Scientist: A tryptophan sits on a helix beside a strand of our target, a RidA family protein from Acidobacteriota. The binder is an 82-residue minibinder.

Target: MPPFDGQLERQGAQQRAPWTPGKARVGGPMRSGSLVFVGGIGGWYPDRRPEGPGDARRQLGDALETMKAGLERAGTSMANVLQVQVSLVEPEKNWPAVDEVFRQAFPEPRPTLSCFGTSGFRRGDGQLLQVDCIAAVE

Starting binder: MRRLVKILEAEGATIEITRNDDGEVTVTFRFGDFFMVVTFYVDDGDDDEDIIRQARIQLLFHVSRQPDYPRYVVRELKRLLR

Here is the predicted structure of the unmutated complex.
Amino acid sequence: MPPFDGQLERQGAQQRAPWTPGKARVGGPMRSGSLVFVGGIGGWYPDRRPEGPGDARRQLGDALETMKAGLERAGTSMANVLQVQVSLVEPEKNWPAVDEVFRQAFPEPRPTLSCFGTSGFRRGDGQLLQVDCIAAVE
Amino acid sequence: MRRLVKILEAEGATIEITRNDDGEVTVTFRFGDFFMVVTFYVDDGDDDEDIIRQARIQLLFHVSRQPDYPRYVVRELKRLLR
Repeated sequence: MPPFDGQLERQGAQQRAPWTPGKARVGGPMRSGSLVFVGGIGGWYPDRRPEGPGDARRQLGDALETMKAGLERAGTSMANVLQVQVSLVEPEKNWPAVDEVFRQAFPEPRPTLSCFGTSGFRRGDGQLLQVDCIAAVE
Repeated sequence: MRRLVKILEAEGATIEITRNDDGEVTVTFRFGDFFMVVTFYVDDGDDDEDIIRQARIQLLFHVSRQPDYPRYVVRELKRLLR
């Protein structure tokens, strides 16, 4: 068994430089073989929108736009997503909106979904969800 | 388009399993403040007992992967789905 060297190749950014202080952090795509991992995409970041964080519907829509861009930089697309994970604040209240947006973004056959409740996020001021996904590369 | 496959209930816990015509299964698990939804696809030949068995596996897998997952939740899930 050849050892995995412990480092994943970043995709879409052509050997992107390490995170630069003072720049907004966005989870970059990571590739291992035929799979791309996009994640740590929050539904809200400070200064993302002047009107504030909005509800779960808006936050998931925004997170999925960011996810789509990351997948495209990695040479794949929303159509190649295999699994989506959503962590969700106040899940009884917010699940119906997440369900609706997810089903609109992914027609059948959809990626598998795991959605679970969480107590909050470290930014703390209005973020209701985080999205992660695994996608195939053609 | 969705049909109910099974509802499992015990004190404080529910598991609802539905599917659609294309074989997409949705499992919703509630126990106290714990909430989880998991989806997956089954084959056309899988009957409801197959679907329930697969739902148990999916729930146990995803619950067990939660940070600081509550073991009482896993124990109740196993009892509910036995």

How do they meet?

Colleague: That tryptophan is the target's Trp95, and the binder's Phe35 and Val37 rest against it. They belong to the binder's fourth strand, which pairs with the target's strand through backbone hydrogen bonds to Leu113, Cys115 and Gly117. Nothing here is made or measured; every structure and outcome is a prediction.

Scientist: The first trial changes the binder by Glu24→Ser + Phe35→Asn. Is that enhancing, neutral or detrimental?

Colleague: Detrimental to predicted affinity, with no reliable placement on the target. Glu24, on the third strand, forms salt bridges with the target's Arg103 and Arg110, while Phe35 covers the target's Pro91, Glu92 and Trp95. Serine lacks the charge and asparagine the nonpolar surface, so either could be responsible.

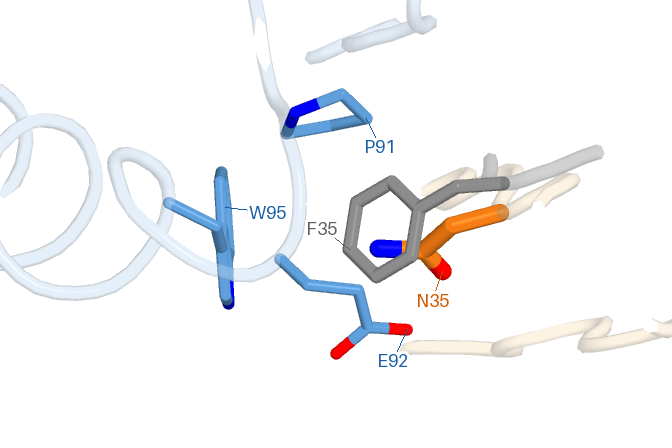
Phe35→Asn, laid onto the earlier pose by the target's Pro91, Glu92 and Trp95, with the old side chain gray, the new one orange and target residues blue. Only one of the repeated predictions is pictured each time, with dashes for its possible hydrogen bonds; the description keeps to bonds found in a majority of the models.

Scientist: Does Arg30→Lys + Val37→Trp + His62→Asp raise binding?

Colleague: It doesn't; predicted binding falls, and the docking is uncertain. Arg30 pairs with the target's Glu92, and His62, on the first helix, rests on the target's Ser114. Lysine keeps the charge, but aspartate removes a ring, and tryptophan may crowd the target's Trp95.

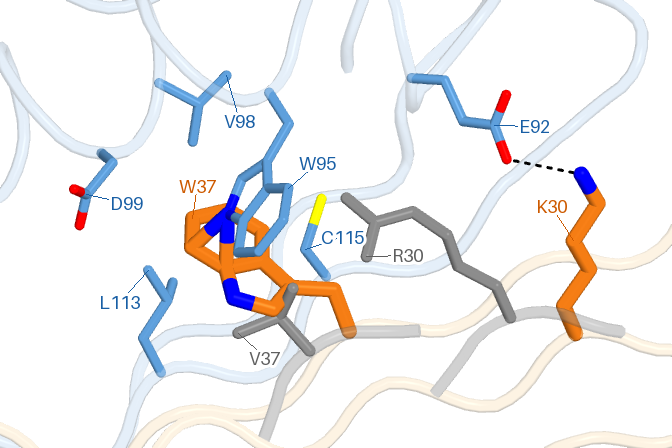
Val37→Trp and Arg30→Lys, with the target's Glu92, Trp95 and Cys115.

Scientist: True or false: Phe35→Trp + Arg71→Glu would outperform the running best.

Colleague: True, it is predicted to, and both changes carry forward. Trp35 keeps phenylalanine's contacts and also reaches the target's Cys115 and Phe116. Position 71, on the second helix, makes no lasting contact either way, so the larger ring is the likelier cause.

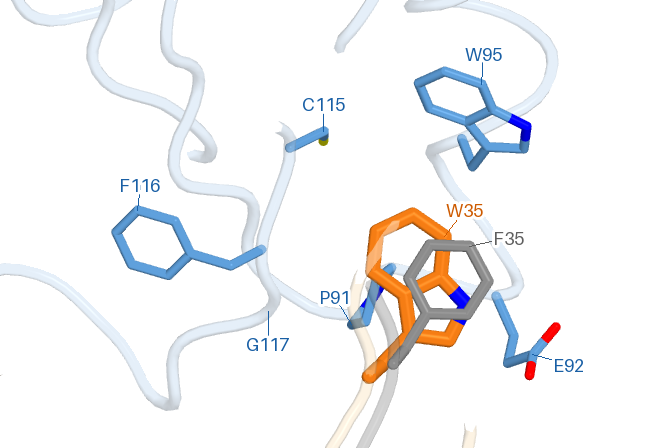
Phe35→Trp among the target's Pro91, Glu92, Trp95, Cys115 and Phe116.

Scientist: Is Asn20→Gln + Asp21→Thr + Tyr41→Arg tolerated without loss of affinity?

Colleague: Yes, predicted affinity even improves, so all three stay. Arg41 still lies on the target's Pro109, though tyrosine's hydrogen bond to the Arg110 backbone goes, as does Asn20's to the target's Glu108. The binder's Asp22 no longer presses on Glu108, perhaps easing repulsion, and Trp35 and Gln66 gain hydrogen bonds to the target's Glu92 and Gln85.

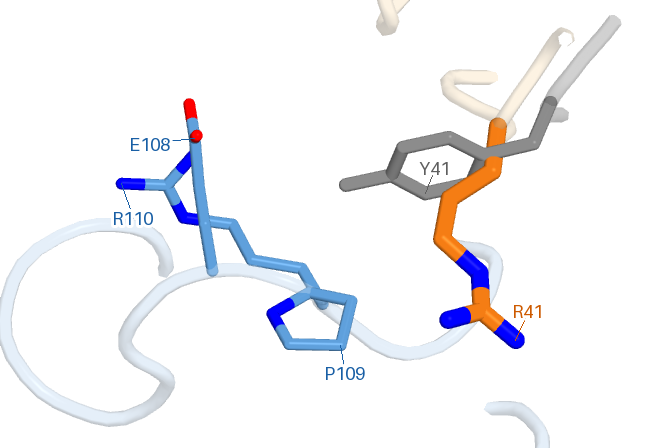
Tyr41→Arg beside the target's Glu108, Pro109 and Arg110.

Scientist: Is Met1→Gly + Gly23→Lys an upgrade?

Colleague: Yes, a predicted upgrade, and the new running best. Position 1 stays off the interface, while Lys23, in a loop, brushes the target's Glu108. Opposite charges may help, but the contacts explain little: Glu24 loses its bridge to the target's Arg103, and the binder's Arg19 approaches that same positive residue.

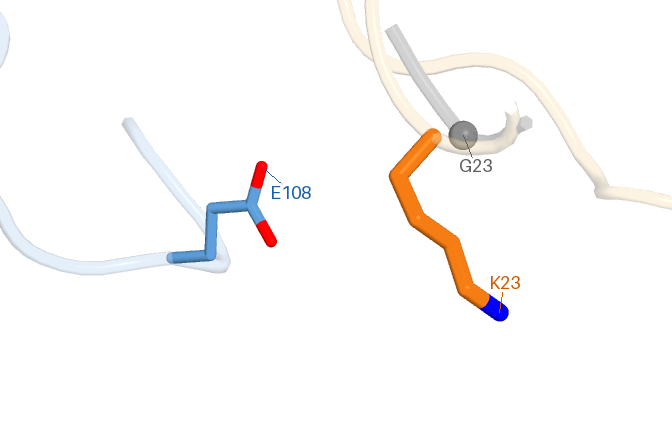
Gly23→Lys near the target's Glu108.

Scientist: How would you classify Glu24→Val + Val38→His + His62→Phe?

Colleague: Strongly detrimental in the prediction. His38, on the pairing strand, gains hydrogen bonds to the target's Leu113 and Ser114. But Val24 cannot bridge to the target's Arg110, and Phe62 trades contact with Ser114 for Thr112. The new bonds apparently don't make up for what is lost.

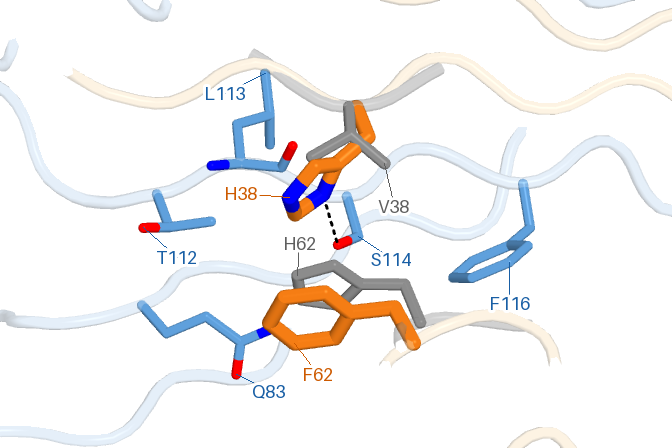
His62→Phe and Val38→His, with the target's Gln83, Thr112, Leu113 and Ser114.

Scientist: Say whether Gln66→Phe + Tyr69→Asn raises binding.

Colleague: It doesn't; predicted binding drops sharply, leaving no dependable pose. Both original residues lie in the loop after the first helix and touch the target's Phe116. Phenylalanine may be too bulky at 66, or asparagine too polar at 69.

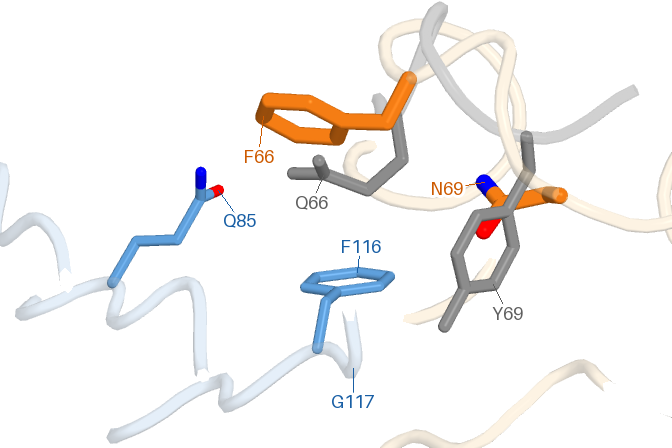
Gln66→Phe and Tyr69→Asn around the target's Gln85 and Phe116.

Scientist: True or false: Glu24→Gln + Val37→Trp + His62→Ala would beat the running best.

Colleague: False, it is expected to underperform badly, and its position on the target is unclear. Glutamine removes the charge facing the target's Arg110, alanine the ring against Gln83 and Ser114, and tryptophan again puts bulk beside Trp95. Any of them could matter.

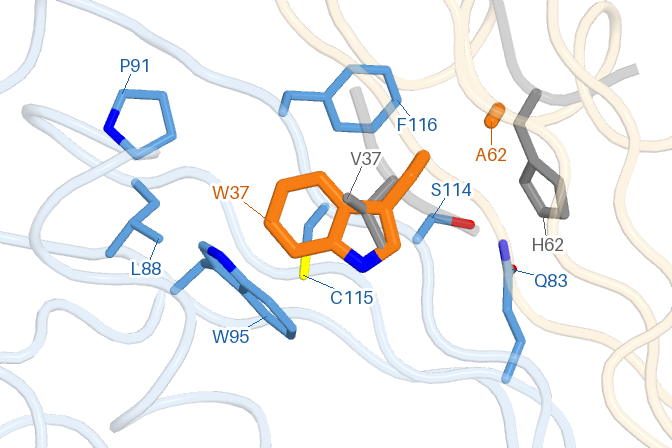
Val37→Trp and His62→Ala, with the target's Gln83, Trp95, Ser114 and Cys115.

Scientist: Is Trp35→Ile + Met36→Leu tolerated?

Colleague: No, much predicted affinity is lost, along with any convincing pose. Isoleucine has neither tryptophan's broad face for the target's Pro91 and Trp95 nor its hydrogen-bond donor for Glu92. Branched leucine may also fit the target's Phe116 less well than flexible methionine.

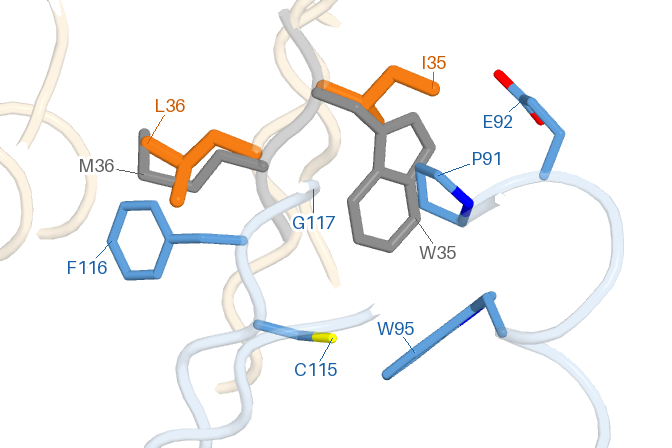
Trp35→Ile and Met36→Leu, laid onto the earlier pose by the target's Pro91, Glu92, Trp95 and Phe116.

Scientist: Would Asp22→Pro + Val37→Ala + Gln66→Asn be an upgrade?

Colleague: No, a predicted downgrade. Ala37 keeps valine's contact with the target's Trp95 and its backbone bond to Cys115, Asn66 still meets the target's Phe116, and loop position 22 stays clear. The contacts don't explain the loss.

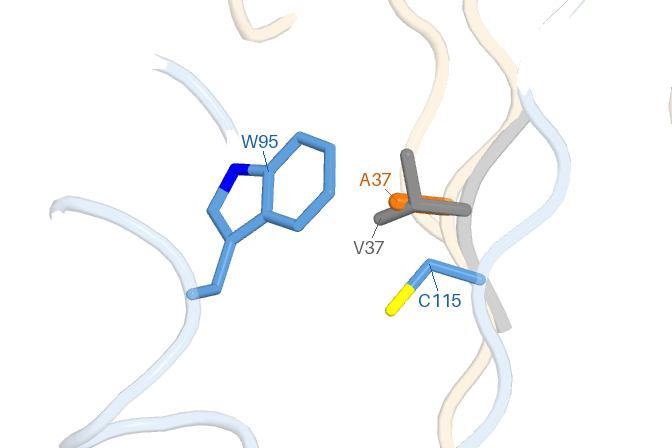
Val37→Ala beside the target's Trp95 and Cys115.

Scientist: Val37→Leu + Phe40→Leu + Gln66→Arg: enhancing, neutral or detrimental?

Colleague: Detrimental, by a wide predicted margin. Leu37 adds packing on the target's Cys115 and Arg66 stays on Phe116, but Trp35 loses its hydrogen bond to the target's Glu92. Perhaps leucine nudges that neighboring ring. Phe40 only grazes the target, so replacing it may instead disturb the binder's own packing.

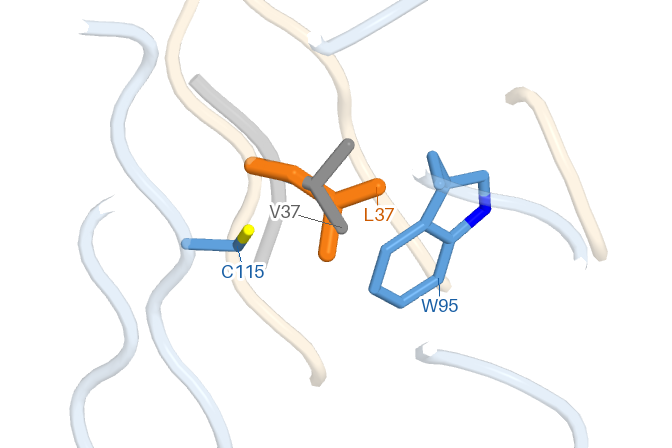
Val37→Leu against the target's Trp95 and Cys115.

Scientist: Does Val37→Ala + Tyr69→Val raise binding?

Colleague: It does in the prediction, and both are kept. Ala37 still touches the target's Trp95 and Val69 its Phe116, where the binder's Phe34 now packs and Trp35 no longer does. Smaller side chains may let the surfaces settle differently. Ala37 also appeared in a losing trial, so it cannot take the credit alone.

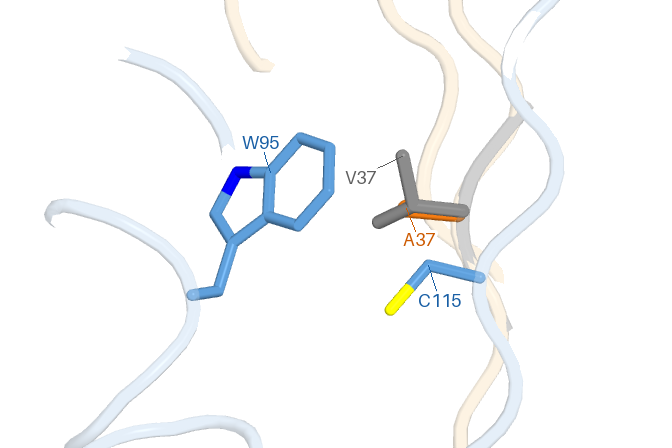
Val37→Ala with the target's Trp95 and Cys115.

Scientist: True or false: Glu24→Lys + Arg30→Asn + Val38→Ile would outperform the running best.

Colleague: False, it is predicted to fall far short, with no trustworthy docking. Lysine puts a positive charge by the target's Arg110, and asparagine gives up the salt bridge to its Glu92. Those seem likelier causes than enlarging Val38, which only skims the target's strand.

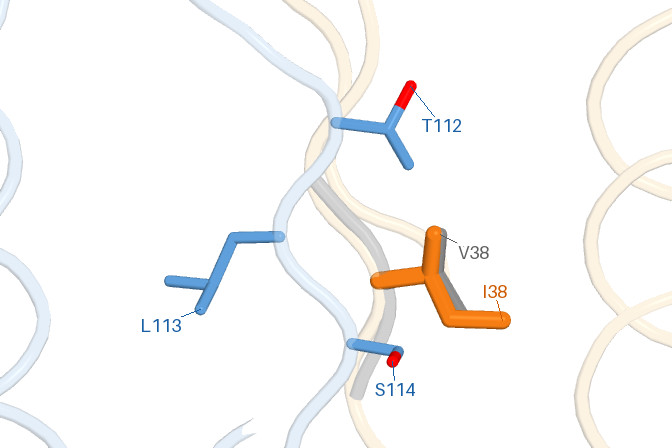
Val38→Ile, laid onto the earlier pose by the target's Thr112, Leu113 and Ser114.

Scientist: Is Phe34→Tyr + Met36→Tyr + Gln66→Thr tolerated?

Colleague: No, the predicted loss is large. All three original residues touch the target's Phe116. Tyr36 keeps that contact, adds Cys115 and hydrogen-bonds to Ser114, but Tyr34 and Thr66 lose their hold. Although the binder's His62 now reaches Phe116, the bulkier ring at 36 may displace its neighbors.

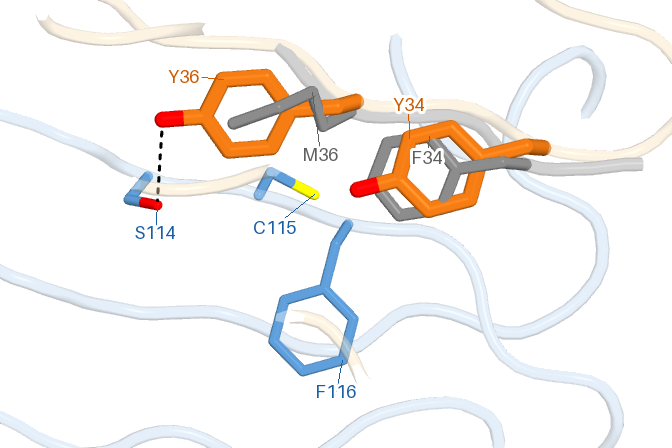
Met36→Tyr and Phe34→Tyr, with the target's Ser114, Cys115 and Phe116.

Scientist: Is Phe61→Tyr + Gln66→Asn + Arg82→Gln an upgrade?

Colleague: Yes, a predicted upgrade that becomes the running best. Tyr61, on the first helix, just reaches the target's Gln83, a plausible neighbor for a hydroxyl. Asn66 stays on the target's Phe116, and terminal position 82 remains off the interface. Such small differences don't identify the cause.

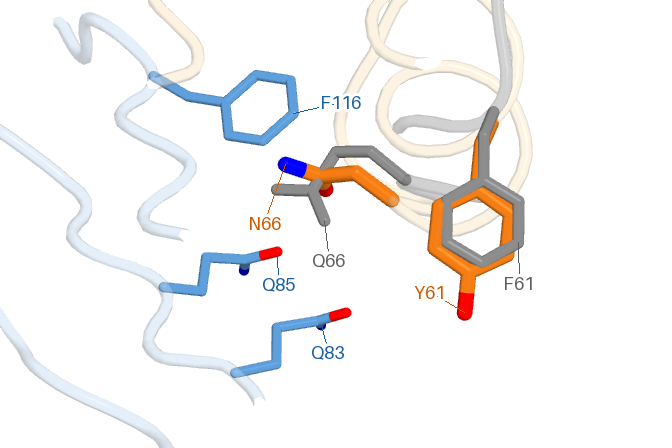
Gln66→Asn and Phe61→Tyr, with the target's Gln83, Gln85 and Phe116.

Scientist: How do you classify Asp22→Pro + Val25→Ile?

Colleague: Neutral for predicted affinity, so the running best stands. Neither the loop position nor the third-strand position holds the target, before or after. All three changes from the tenth trial have now appeared without a loss, which suggests their effects depend on their company.

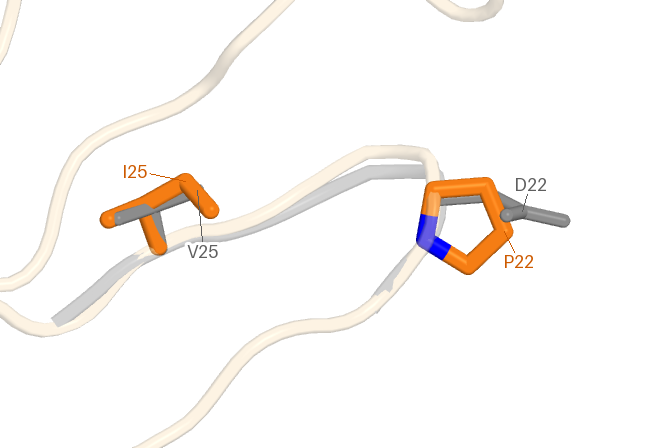
Asp22→Pro and Val25→Ile, with no target residue close enough to draw.

Scientist: Does Trp35→Phe + Val38→Ala raise binding?

Colleague: It doesn't; it lowers predicted binding greatly. Phe35 keeps the target's Pro91 and Trp95 but loses Cys115 and Glu92, hydrogen bond included. That fits tryptophan's earlier gain, though Ala38 may contribute, and the binder's His62 also slips off the target's Gln83.

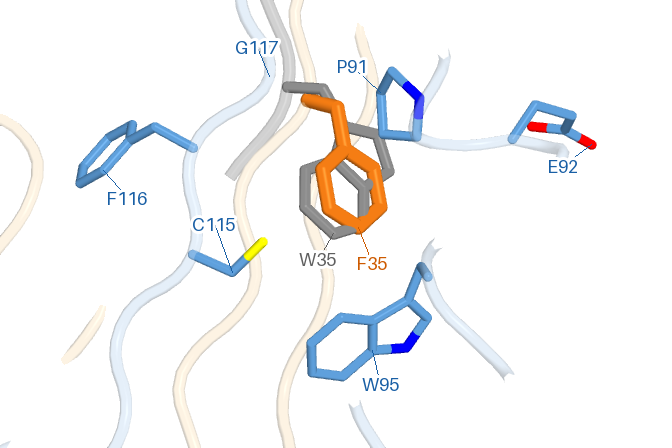
Trp35→Phe among the target's Pro91, Glu92, Trp95 and Cys115.

Scientist: True or false: Ser64→Glu + Leu81→Ile would beat the running best.

Colleague: False, the two are predicted to roughly tie, so neither change is kept. Both positions are on binder helices and make no lasting target contact, so the added charge and altered branching probably have little to act on.

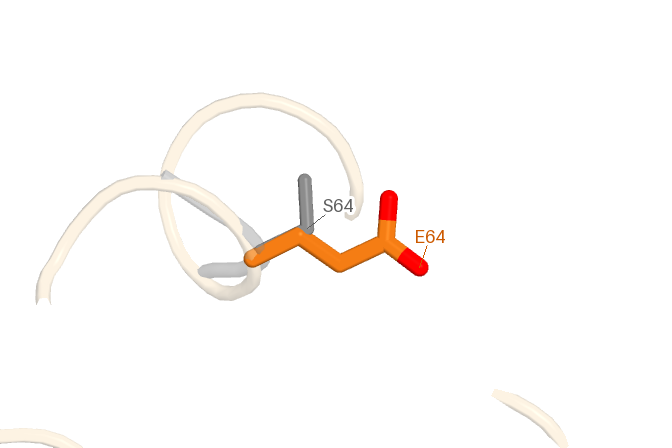
Ser64→Glu, with the old binder laid onto the new pose and no target residue close enough to draw.

Scientist: Is Glu24→Met + Thr39→Arg tolerated without loss?

Colleague: No, predicted affinity is lost. Arg39 keeps the backbone bond to the target's Leu113 and gains a salt bridge to Asp99, but it also approaches the target's positive Arg110. Meanwhile Met24 gives up the bridge to Arg110, so an attraction there is seemingly exchanged for repulsion.

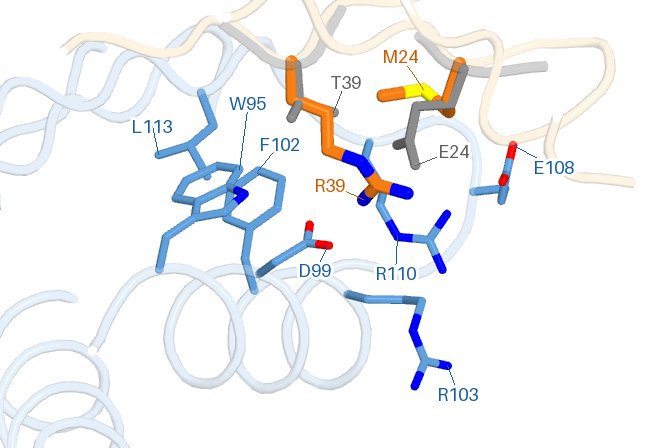
Thr39→Arg and Glu24→Met, with the target's Asp99, Arg103 and Arg110.

Scientist: Which design comes out best overall?

Colleague: The one from the fifteenth trial. It is predicted to bind far better than the start, with a confidently modelled interface.

Final binder: GRRLVKILEAEGATIEITRQTDKEVTVTFRFGDFWMAVTFRVDDGDDDEDIIRQARIQLLYHVSRNPDVPEYVVRELKRLLQ

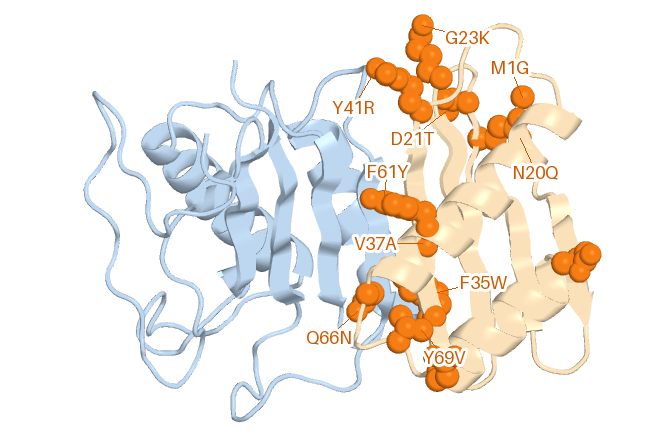
The final complex, with the target pale blue, the binder pale orange and side chains that differ from the start as orange spheres.

Scientist: So what does this target want from a binder?

Colleague: The predictions favor a strand pairing with the target's Leu113, Cys115 and Gly117 through binder positions 39, 37 and 35. They favor tryptophan at 35, covering the target's Pro91 and Trp95 while hydrogen-bonding to Glu92, and a small side chain at 37, alanine or valine.

Around the target's Phe116, they favor the binder's Phe34, Met36, Asn66 and Val69, with His62 against the target's Gln83 and Ser114. At the edges, they favor Glu24 facing the target's Arg110, Arg30 facing Glu92, Lys23 by Glu108 and Arg41 on Pro109.

Changes came in groups, so individual preferences remain inferences. Still, the predictions argue against shrinking 35, putting bulk at 37 or 66, and replacing Glu24, Arg30, Met36, Val38 or His62. They also give no reason to chase a new hydrogen bond or salt bridge at the expense of the contacts already around it.